Mutations in a minibinder against the protein Q9ZU90

The target is the protein with UniProt accession Q9ZU90.

Target sequence: MKTELEEEEEEEWRSVHEVLLIVLPYLHSLFELLSMIRVSRSLRDAIRDETALWTKLVIEPPLSSRLTDDILSEFSSKSAGKLKTLILRQCLMVTNKGLRRVVDANPLITKIIVPGCSGLTPEGIMECVESLSKNNHKLETLHINGVNGFTKQHLSALYTYLSSEGTIDLEVCPKCDEVRMIPSCSRESCNQKQRKCRGCWLCIPRCAECAVCLVGSDTESQEAACGNDDVLCLECWLVLPKCRFCNKPYCTNHSSRRHEIAITDAASRPSFECEACYYRAGTNPYEVDYQI

Starting binder sequence: TDQERINDYMQEANELQDEGNYELAVLMFFLAIFISREHNDKTMVAQIYNRLATLFSQMGDHELAIWWYRFALDVATELGDQETIQDVRDELERIKSQHE

Folding the sequences together gives this model.
């Protein structure tokens, strides 16, 4: 017979487990998973025993900068061959060999999302996708933007391995005939006229923040602090924080490049100095200390 | 409403953290994070990141605490929240001095 204390402990544990089940649908990042594993042995064991959590492996910044092929293999092994979704964002140290190991160990993968993984090649991707196809398996999603060197022949071959509804985030640009990512445009005039702005980033000037096209007399581009000829639509420019000196904003993706200006008056509007102003002026700033 | 849910999760998480029930506290913070992200409430996200960092620091897991503080710093910098930026920097410096 269970004692009253044992019943209370069981009830408390079930309460934690019940909350964990509510969290599970939202838990997809390796960083979040690692955080929970390190809270307690009880959480670690519950998460390890819940094999559904290990059907999806998501690695993104900041952890992506530390991910080697060996570390990737260690984490993917926790799925015990049941991995279905692999998402690696900006994992620069992952090579074709590392990806191939994960794919070979996980024949059920239907989604490969590897944006910005510049250590991968078209040939490495082709080998992984071919390996997955050997068991009548159908890949549903392949996001490979940022892997250089894809040709029309690669793209055509990749589609032979996908399900009929499968998607690849690259296509032949109708403007330059190269295999590129073609951003969608949410601008109302483009939606109504169906695609005057259809083209890659090199062919169609676009807002660096929202990707709406910047062609036509109704839109003027605004200069961003991001460099490399990045521009913004007026709407994004108006709402993004501006450099105190040149009045140019960073897009959200480049906001980490801000040099914050120390403020002694809490009522003052927050401000920063962009990299160009910081280095060009040789300014005499009360420099924000970025040592972390 | 979702705002009420966020507030309830945050209140309960803070109480659980103060009691040392880190298991339930971290789960409640994650519930609050997911709803806050869906509503693009970056102020709340920065607060929750900061609370998670403090939680891991209290547990003695300084590596995770540093990562959660860095997340909080990133969001606070985007918001221009100088008070949070300074608070996070002070905590990061304290942690670094203990490990040097």
């Amino acid at each position: 017979m269970k004692t009253e204390l044992e019943e209370e402990e069981e009830e408390e544990w079930r309460s934690v487990h019940e909350v964990l089940l509510i969290v599970l649908p939202y838990l997809h990042s390796l960083f979040e998973l690692l955080s929970m594993i390190r809270v307690s042995r009880s959480l670690r064991d519950a998460i390890r025993d819940e094999t559904a959590l290990w059907t999806k492996l998501v690695i993104e910044p900041p952890l992506s900068s530390r991910l080697t092929d060996d570390i990737l293999s260690e984490f993917s092994s926790k799925s015990a061959g049941k991995l279905k979704t692999l998402i690696l964002r900006q994992c620069l140290m992952v090579t074709n060999k590392g990806l191939r190991r994960v794919v070979d160990a996980n024949p059920l993968i239907t989604k490969i999302i590897v944006p910005g993984c510049s250590g991968l090649t078209p040939e490495g991707i082709m080998e992984c996708v071919e390996s997955l196809s050997k068991n009548n398996h159908k890949l549903e999603t392949l996001h490979i933007n940022g892997v250089n060197g894809f040709t029309k022949q690669h793209l055509s071959a990749l589609y032979t391995y996908l399900s009929s509804e499968g998607t690849i985030d690259l296509e032949v640009c109708p403007k330059c005939d190269e295999v590129r990512m073609i951003p969608s445009c949410s601008r109302e005039s483009c939606n109504q006229k169906q695609r005057k702005c259809r083209g890659c980033w090199l062919c169609i000037p676009r807002c660096a923040e929202c990707a709406v096209c910047l062609v036509g007399s109704d839109t003027e581009s605004q200069e961003a602090a991001c460099g490399n000829d990045d521009v913004l639509c007026l709407e994004c420019w108006l709402v993004l924080p501006k450099c105190r000196f040149c009045n140019k904003p960073y897009c959200t993706n480049h906001s980490s490049r801000r040099h914050e200006i120390a403020i002694t008056d809490a009522a003052s509007r927050p401000s920063f100095e962009c990299e160009a102003c910081y280095y060009r002026a040789g300014t005499n700033p009360y420099e924000v200390d970025y040592q972390i | 409403t979702d705002q009420e849910r966020i507030n309830d999760y945050m209140q309960e998480a803070n109480e659980l953290q103060d009691e040392g029930n880190y298991e339930l506290a971290v789960l409640m913070f994650f519930l609050a994070i997911f709803i806050s992200r869906e509503h693009n409430d970056k102020t709340m996200v920065a607060q929750i990141y900061n609370r998670l960092a403090t939680l891991f620091s209290q547990m003695g897991d300084h590596e995770l605490a540093i990562w959660w503080y860095r997340f909080a710093l990133d969001v606070a910098t985007e918001l221009g929240d100088q008070e949070t930026i300074q608070d996070v920097r002070d905590e990061l410096e304290r942690i670094k001095s203990q490990h040097e």

Every structure and binding outcome described here is a computational prediction, not a measurement.

The first step gives the starting binder, the initial reference, methionine in place of Leu24 and asparagine in place of Asp61. Leu24, in helix 2, rests on target Val16 and Val19, while the loop residue Asp61 forms a salt bridge with target Arg38. The variant is predicted to bind much like the reference. Met24 keeps both valine contacts, but Arg38 loses its bridges to binder positions 61 and 63, which suggests that they contribute little.

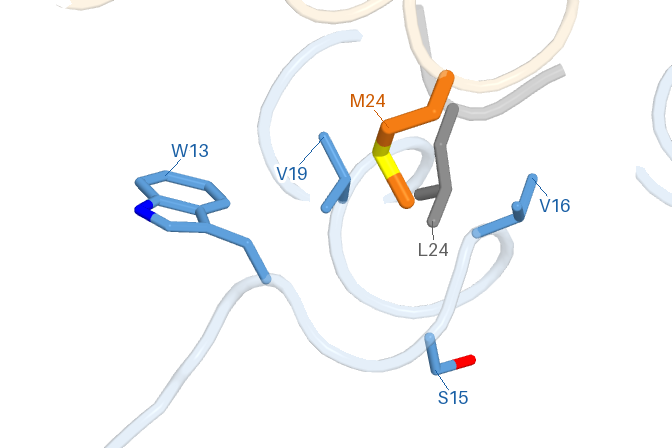
Methionine in place of Leu24 near target Ser15, Val16 and Val19, with the old side chain gray, the new one orange and target residues blue. The close-ups each come from a single predicted structure, whose polar contacts are dashed; the text follows the consensus of the predictions, so the two can differ.

Step 2 again replaces the salt-bridging Asp61 with asparagine, and puts phenylalanine in place of Gln86, a helix 5 residue without a stable target contact. Against the reference, predicted binding is about equivalent. The Arg38 bridges disappear again, and Phe86 finds no lasting partner.

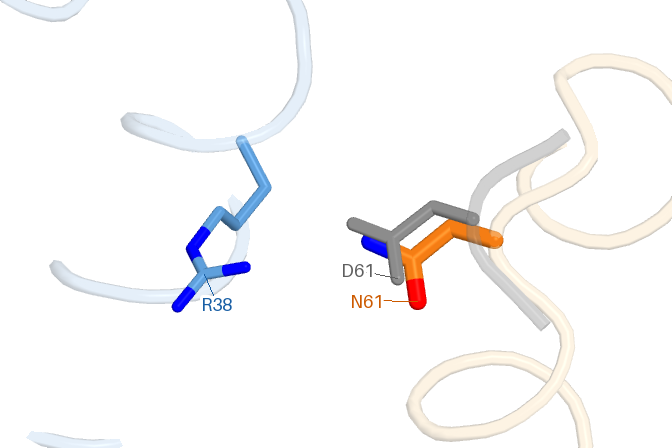
Asparagine in place of Asp61, with target Arg38.

Step 3 combines asparagine in place of Asp61 with aspartate in place of Thr77, which grazes target Arg258 and Glu260 from helix 4. With these mutations, the reference is expected to be slightly outperformed, so both are carried forward. Asp77 lies against Arg258, where opposite charges may help, although repulsion from nearby Glu260 could limit the benefit.

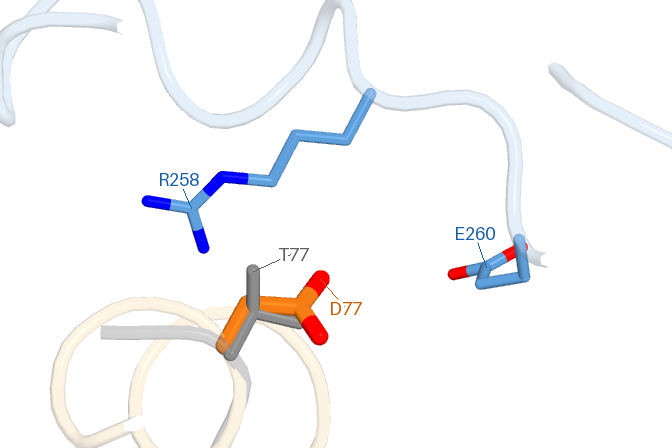
Aspartate in place of Thr77 near target Arg258 and Glu260, with the old binder overlaid on the new pose.

Step 4 puts methionine in place of Leu52, which has no steady target contact in helix 3, and threonine in place of Asp77, beside target Arg258. Should the pair be adopted, the target is predicted to be held slightly more weakly. Met52 stays off the interface, and Thr77 still touches Arg258. Either the lost charge or altered packing within the binder could be responsible.

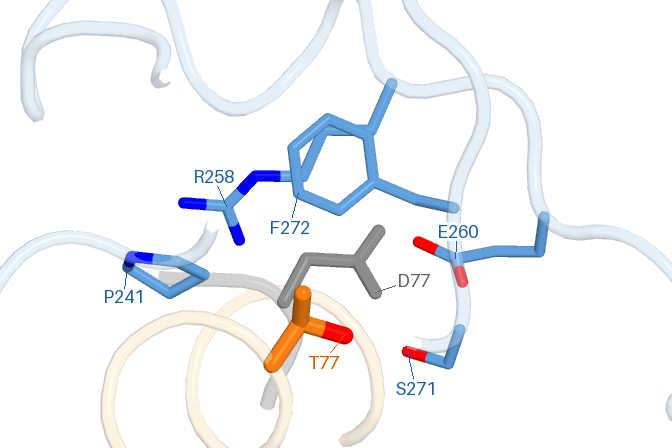
Threonine in place of Asp77, with target Pro241, Arg258 and Glu260.

Step 5 repeats threonine in place of Asp77 and adds tyrosine in place of Asp74, a helix 4 residue with no regular target partner. Modelled binding is much like that of the reference. The pose shifts, Tyr74 meets target Pro61 and Pro62, and Thr77 makes a backbone hydrogen bond with target Arg258. These new contacts bring no evident net gain, and the reference stands.

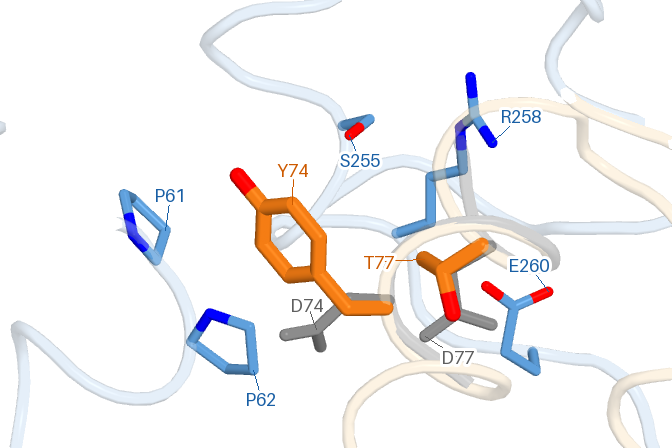
Threonine in place of Asp77 and tyrosine in place of Asp74 near target Pro61, Pro62 and Arg258, with the old binder overlaid on the new pose.

Step 6 pairs the same threonine with isoleucine in place of Leu64, which sits in helix 4 against target Phe31, Ser35 and Arg38. The computed result is roughly equivalent to the reference. Ile64 loses Phe31, while binder Asn61 and Thr77 gain backbone hydrogen bonds with target Arg38 and Arg258, respectively. Gains and losses may cancel.

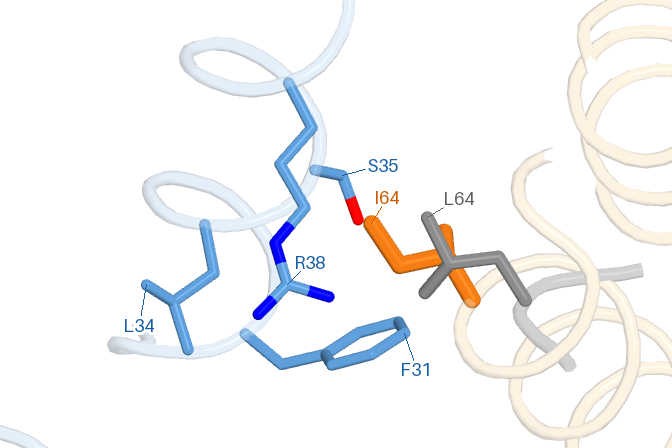
Isoleucine in place of Leu64, with target Phe31, Leu34, Ser35 and Arg38.

Step 7 combines threonine in place of Asp77 with leucine in place of Ile33, a helix 2 residue lacking a stable target contact. If both go ahead, the reference is predicted to be slightly surpassed, and this variant replaces it. Leu33 only brushes target Glu32, as Thr77 does target Arg258, so the contacts explain little. Leucine favors helices more than the beta-branched isoleucine and may steady helix 2. The reference now differs from the start by Leu33 and Asn61.

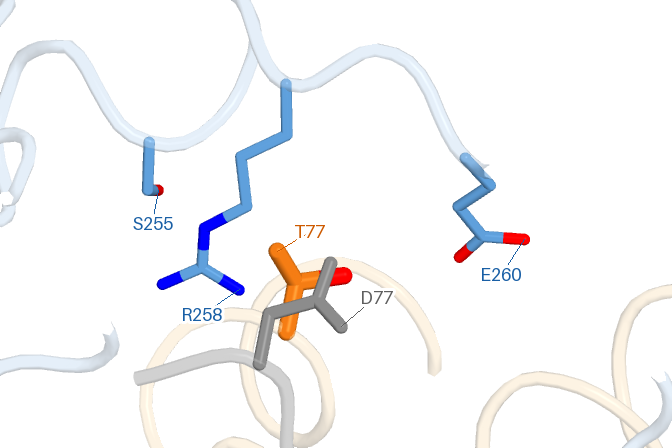
Threonine in place of Asp77, with target Ser255, Arg258 and Glu260.

Step 8 puts methionine in place of Phe30 and isoleucine in place of Leu33, both in helix 2. Phe30 lies against target Val23, Leu27, Glu32 and Met36, whereas Leu33 just reaches Glu32. The variant is predicted to bind more loosely. Met30 keeps Glu32 and Met36 but loses Val23 and Leu27, and Ile33 has no steady contact. A broad ring may cover this largely nonpolar patch better, though the two mutations cannot be separated.

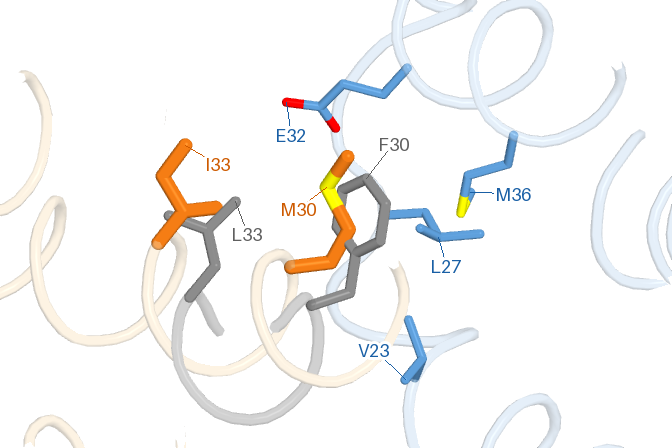
Methionine in place of Phe30 and isoleucine in place of Leu33, with target Val23, Leu27, Glu32 and Met36.

Step 9 tests isoleucine in place of Leu33 with alanine in place of Met28, which lightly touches target Val19 from helix 2. Relative to the reference, predicted binding is worse. Ala28 makes no lasting contact and the pose shifts. Binder Leu27, Leu31 and Leu64 lose target Val16, Val19 and Ser35, respectively, which may outweigh new packing by binder Phe34.

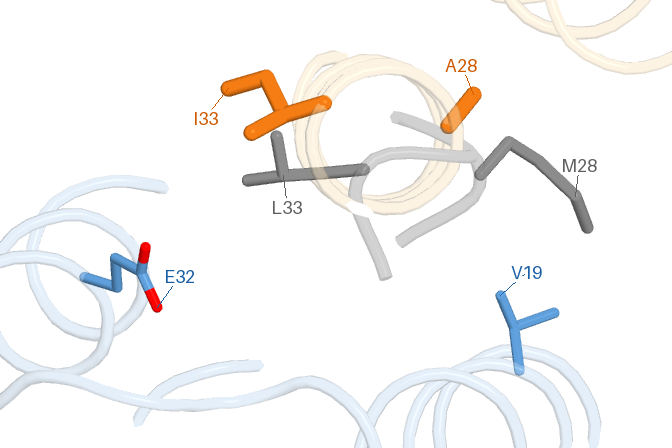
Alanine in place of Met28 and isoleucine in place of Leu33, with target Val19 and Glu32.

Step 10 joins isoleucine in place of Leu33 to aspartate in place of Glu63, a helix 4 residue with no stable target partner in the reference. If these are made, the reference is expected to remain the better binder. This is despite a new salt bridge from Asp63 and a hydrogen bond from Asn61, both to target Arg38. Polar contacts there may be too weak to offset the change at position 33.

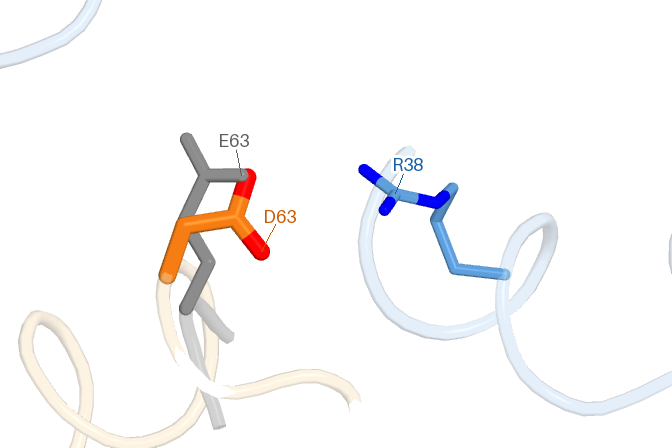
Aspartate in place of Glu63, with target Arg38.

Step 11 uses isoleucine in place of Leu33 with glutamate in place of Gln86, which lies off the interface. Should both be adopted, the modelled hold on the target is weaker. Neither new residue makes a steady contact, so the interface offers no clear explanation. Steps 8 to 11 all share Ile33, which suggests a common cause without isolating it.

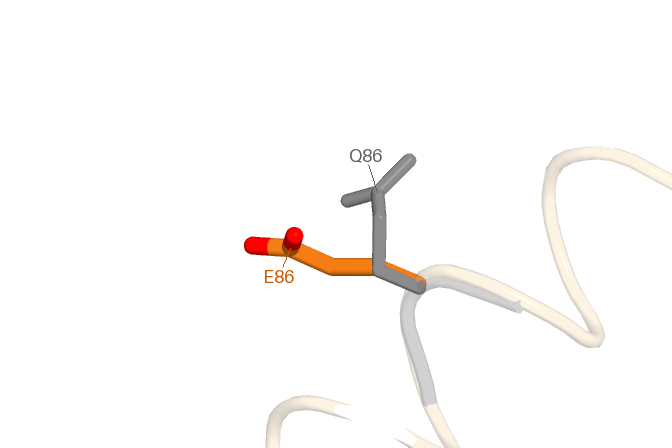
Glutamate in place of Gln86, with the old binder overlaid on the new pose and no target residue close enough to draw.

Step 12 introduces leucine in place of Met59, phenylalanine in place of Leu64 and phenylalanine in place of Ile85. Met59, in helix 3, touches target Val39, and Leu64 touches target Phe31, Ser35 and Arg38. Ile85, in helix 5, has no stable target contact. The variant is predicted to bind more tightly and becomes the reference. Leu59 retains Val39, Phe64 adds target Leu34 to the earlier partners, and Phe85 reaches target Pro270. Binder Gln82 also gains target Ser268, while binder Arg89 loses a salt bridge to target Glu260. The larger rings plausibly fill space that the aliphatic residues leave open, but no single mutation can be credited.

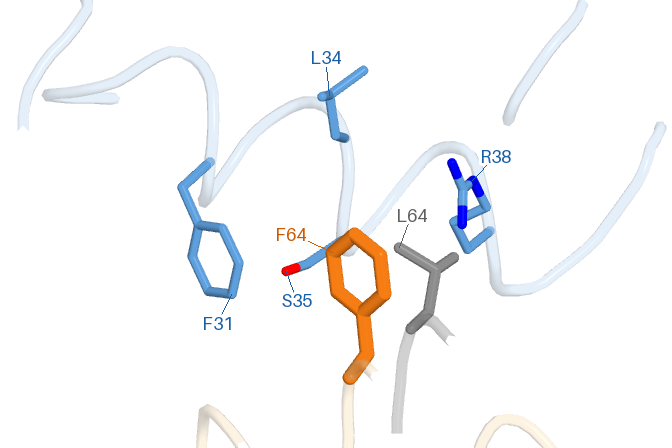
Phenylalanine in place of Leu64, with target Phe31, Leu34, Ser35 and Arg38.

Step 13 puts phenylalanine in place of Arg70 and glutamate in place of Leu73, both in helix 4, and valine in place of Phe85. Arg70 has no steady target partner, Leu73 rests on target Glu260, and Phe85 on target Pro270. Compared with the reference, predicted binding is far worse. None of the new residues holds a target contact, and binder Thr77 and Gln82 lose target Pro241 and Ser268, respectively. Valine is probably too short to reach Pro270, and Glu73 may be repelled by Glu260.

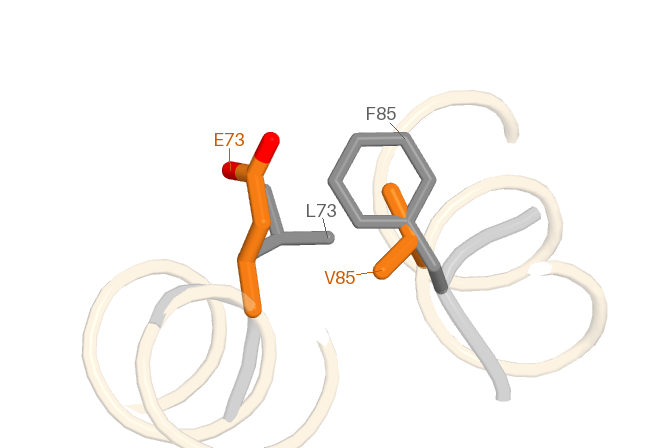
Valine in place of Phe85 and glutamate in place of Leu73, with the old binder overlaid on the new pose and no target residue close enough to draw.

Step 14 places tryptophan in place of Gln82, which lies in helix 5 against target loop residues Ser268, Arg269 and Pro270. If this mutation goes ahead, the reference is expected to be roughly matched, and it is retained. Trp82 keeps Arg269 and Pro270 and trades Ser268 for target Pro241, so the extra bulk appears to redistribute contact without improving it.

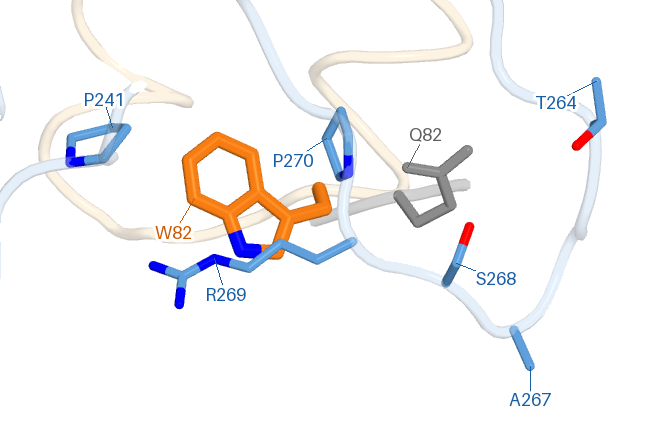
Tryptophan in place of Gln82, with target Pro241, Ser268, Arg269 and Pro270.

The best design overall is that of step 12, which carries Leu33, Leu59, Asn61, Phe64 and Phe85. It is predicted to bind far better than the start, and its interface is modelled with confidence.

Final binder sequence: TDQERINDYMQEANELQDEGNYELAVLMFFLALFISREHNDKTMVAQIYNRLATLFSQLGNHEFAIWWYRFALDVATELGDQETFQDVRDELERIKSQHE

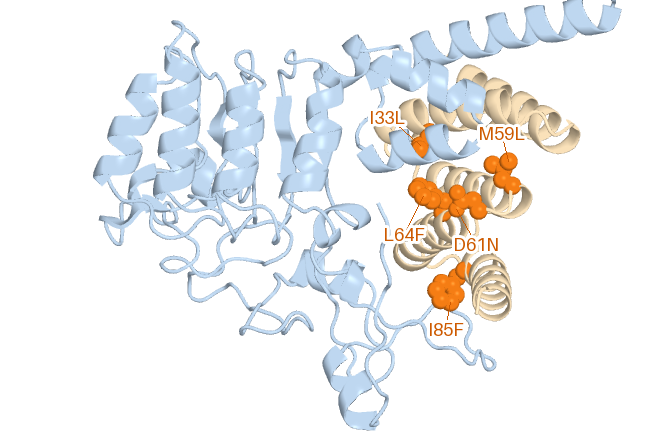
The final complex, with the target pale blue, the binder pale orange and side chains that differ from the start as orange spheres.

For this target, the predictions favor a broad hydrophobic face. Binder Leu24, Leu27, Met28, Leu31 and Phe34 cover the target helix bearing Val16, Val19 and Val23, and Phe30 meets target Met36. Binder Val26, Phe56 and Leu59 gather around target Val39, while the aromatic Phe64, Trp67, Trp68 and Phe71 surround target Phe31. Polar support comes from binder Arg37, paired with target Glu32, and from a hydrogen bond between binder Trp68 and target Ser35.

Although the evidence comes from combined mutations, the predictions also favor leucine at binder positions 33 and 73 and phenylalanine at 30, 64 and 85, the last reaching target Pro270. They give little reward for salt bridges to target Arg38 or extra bulk at binder positions 74 and 82. They argue against isoleucine at 33, smaller side chains at 28, 30 or 85, and a negative charge at 73 facing target Glu260.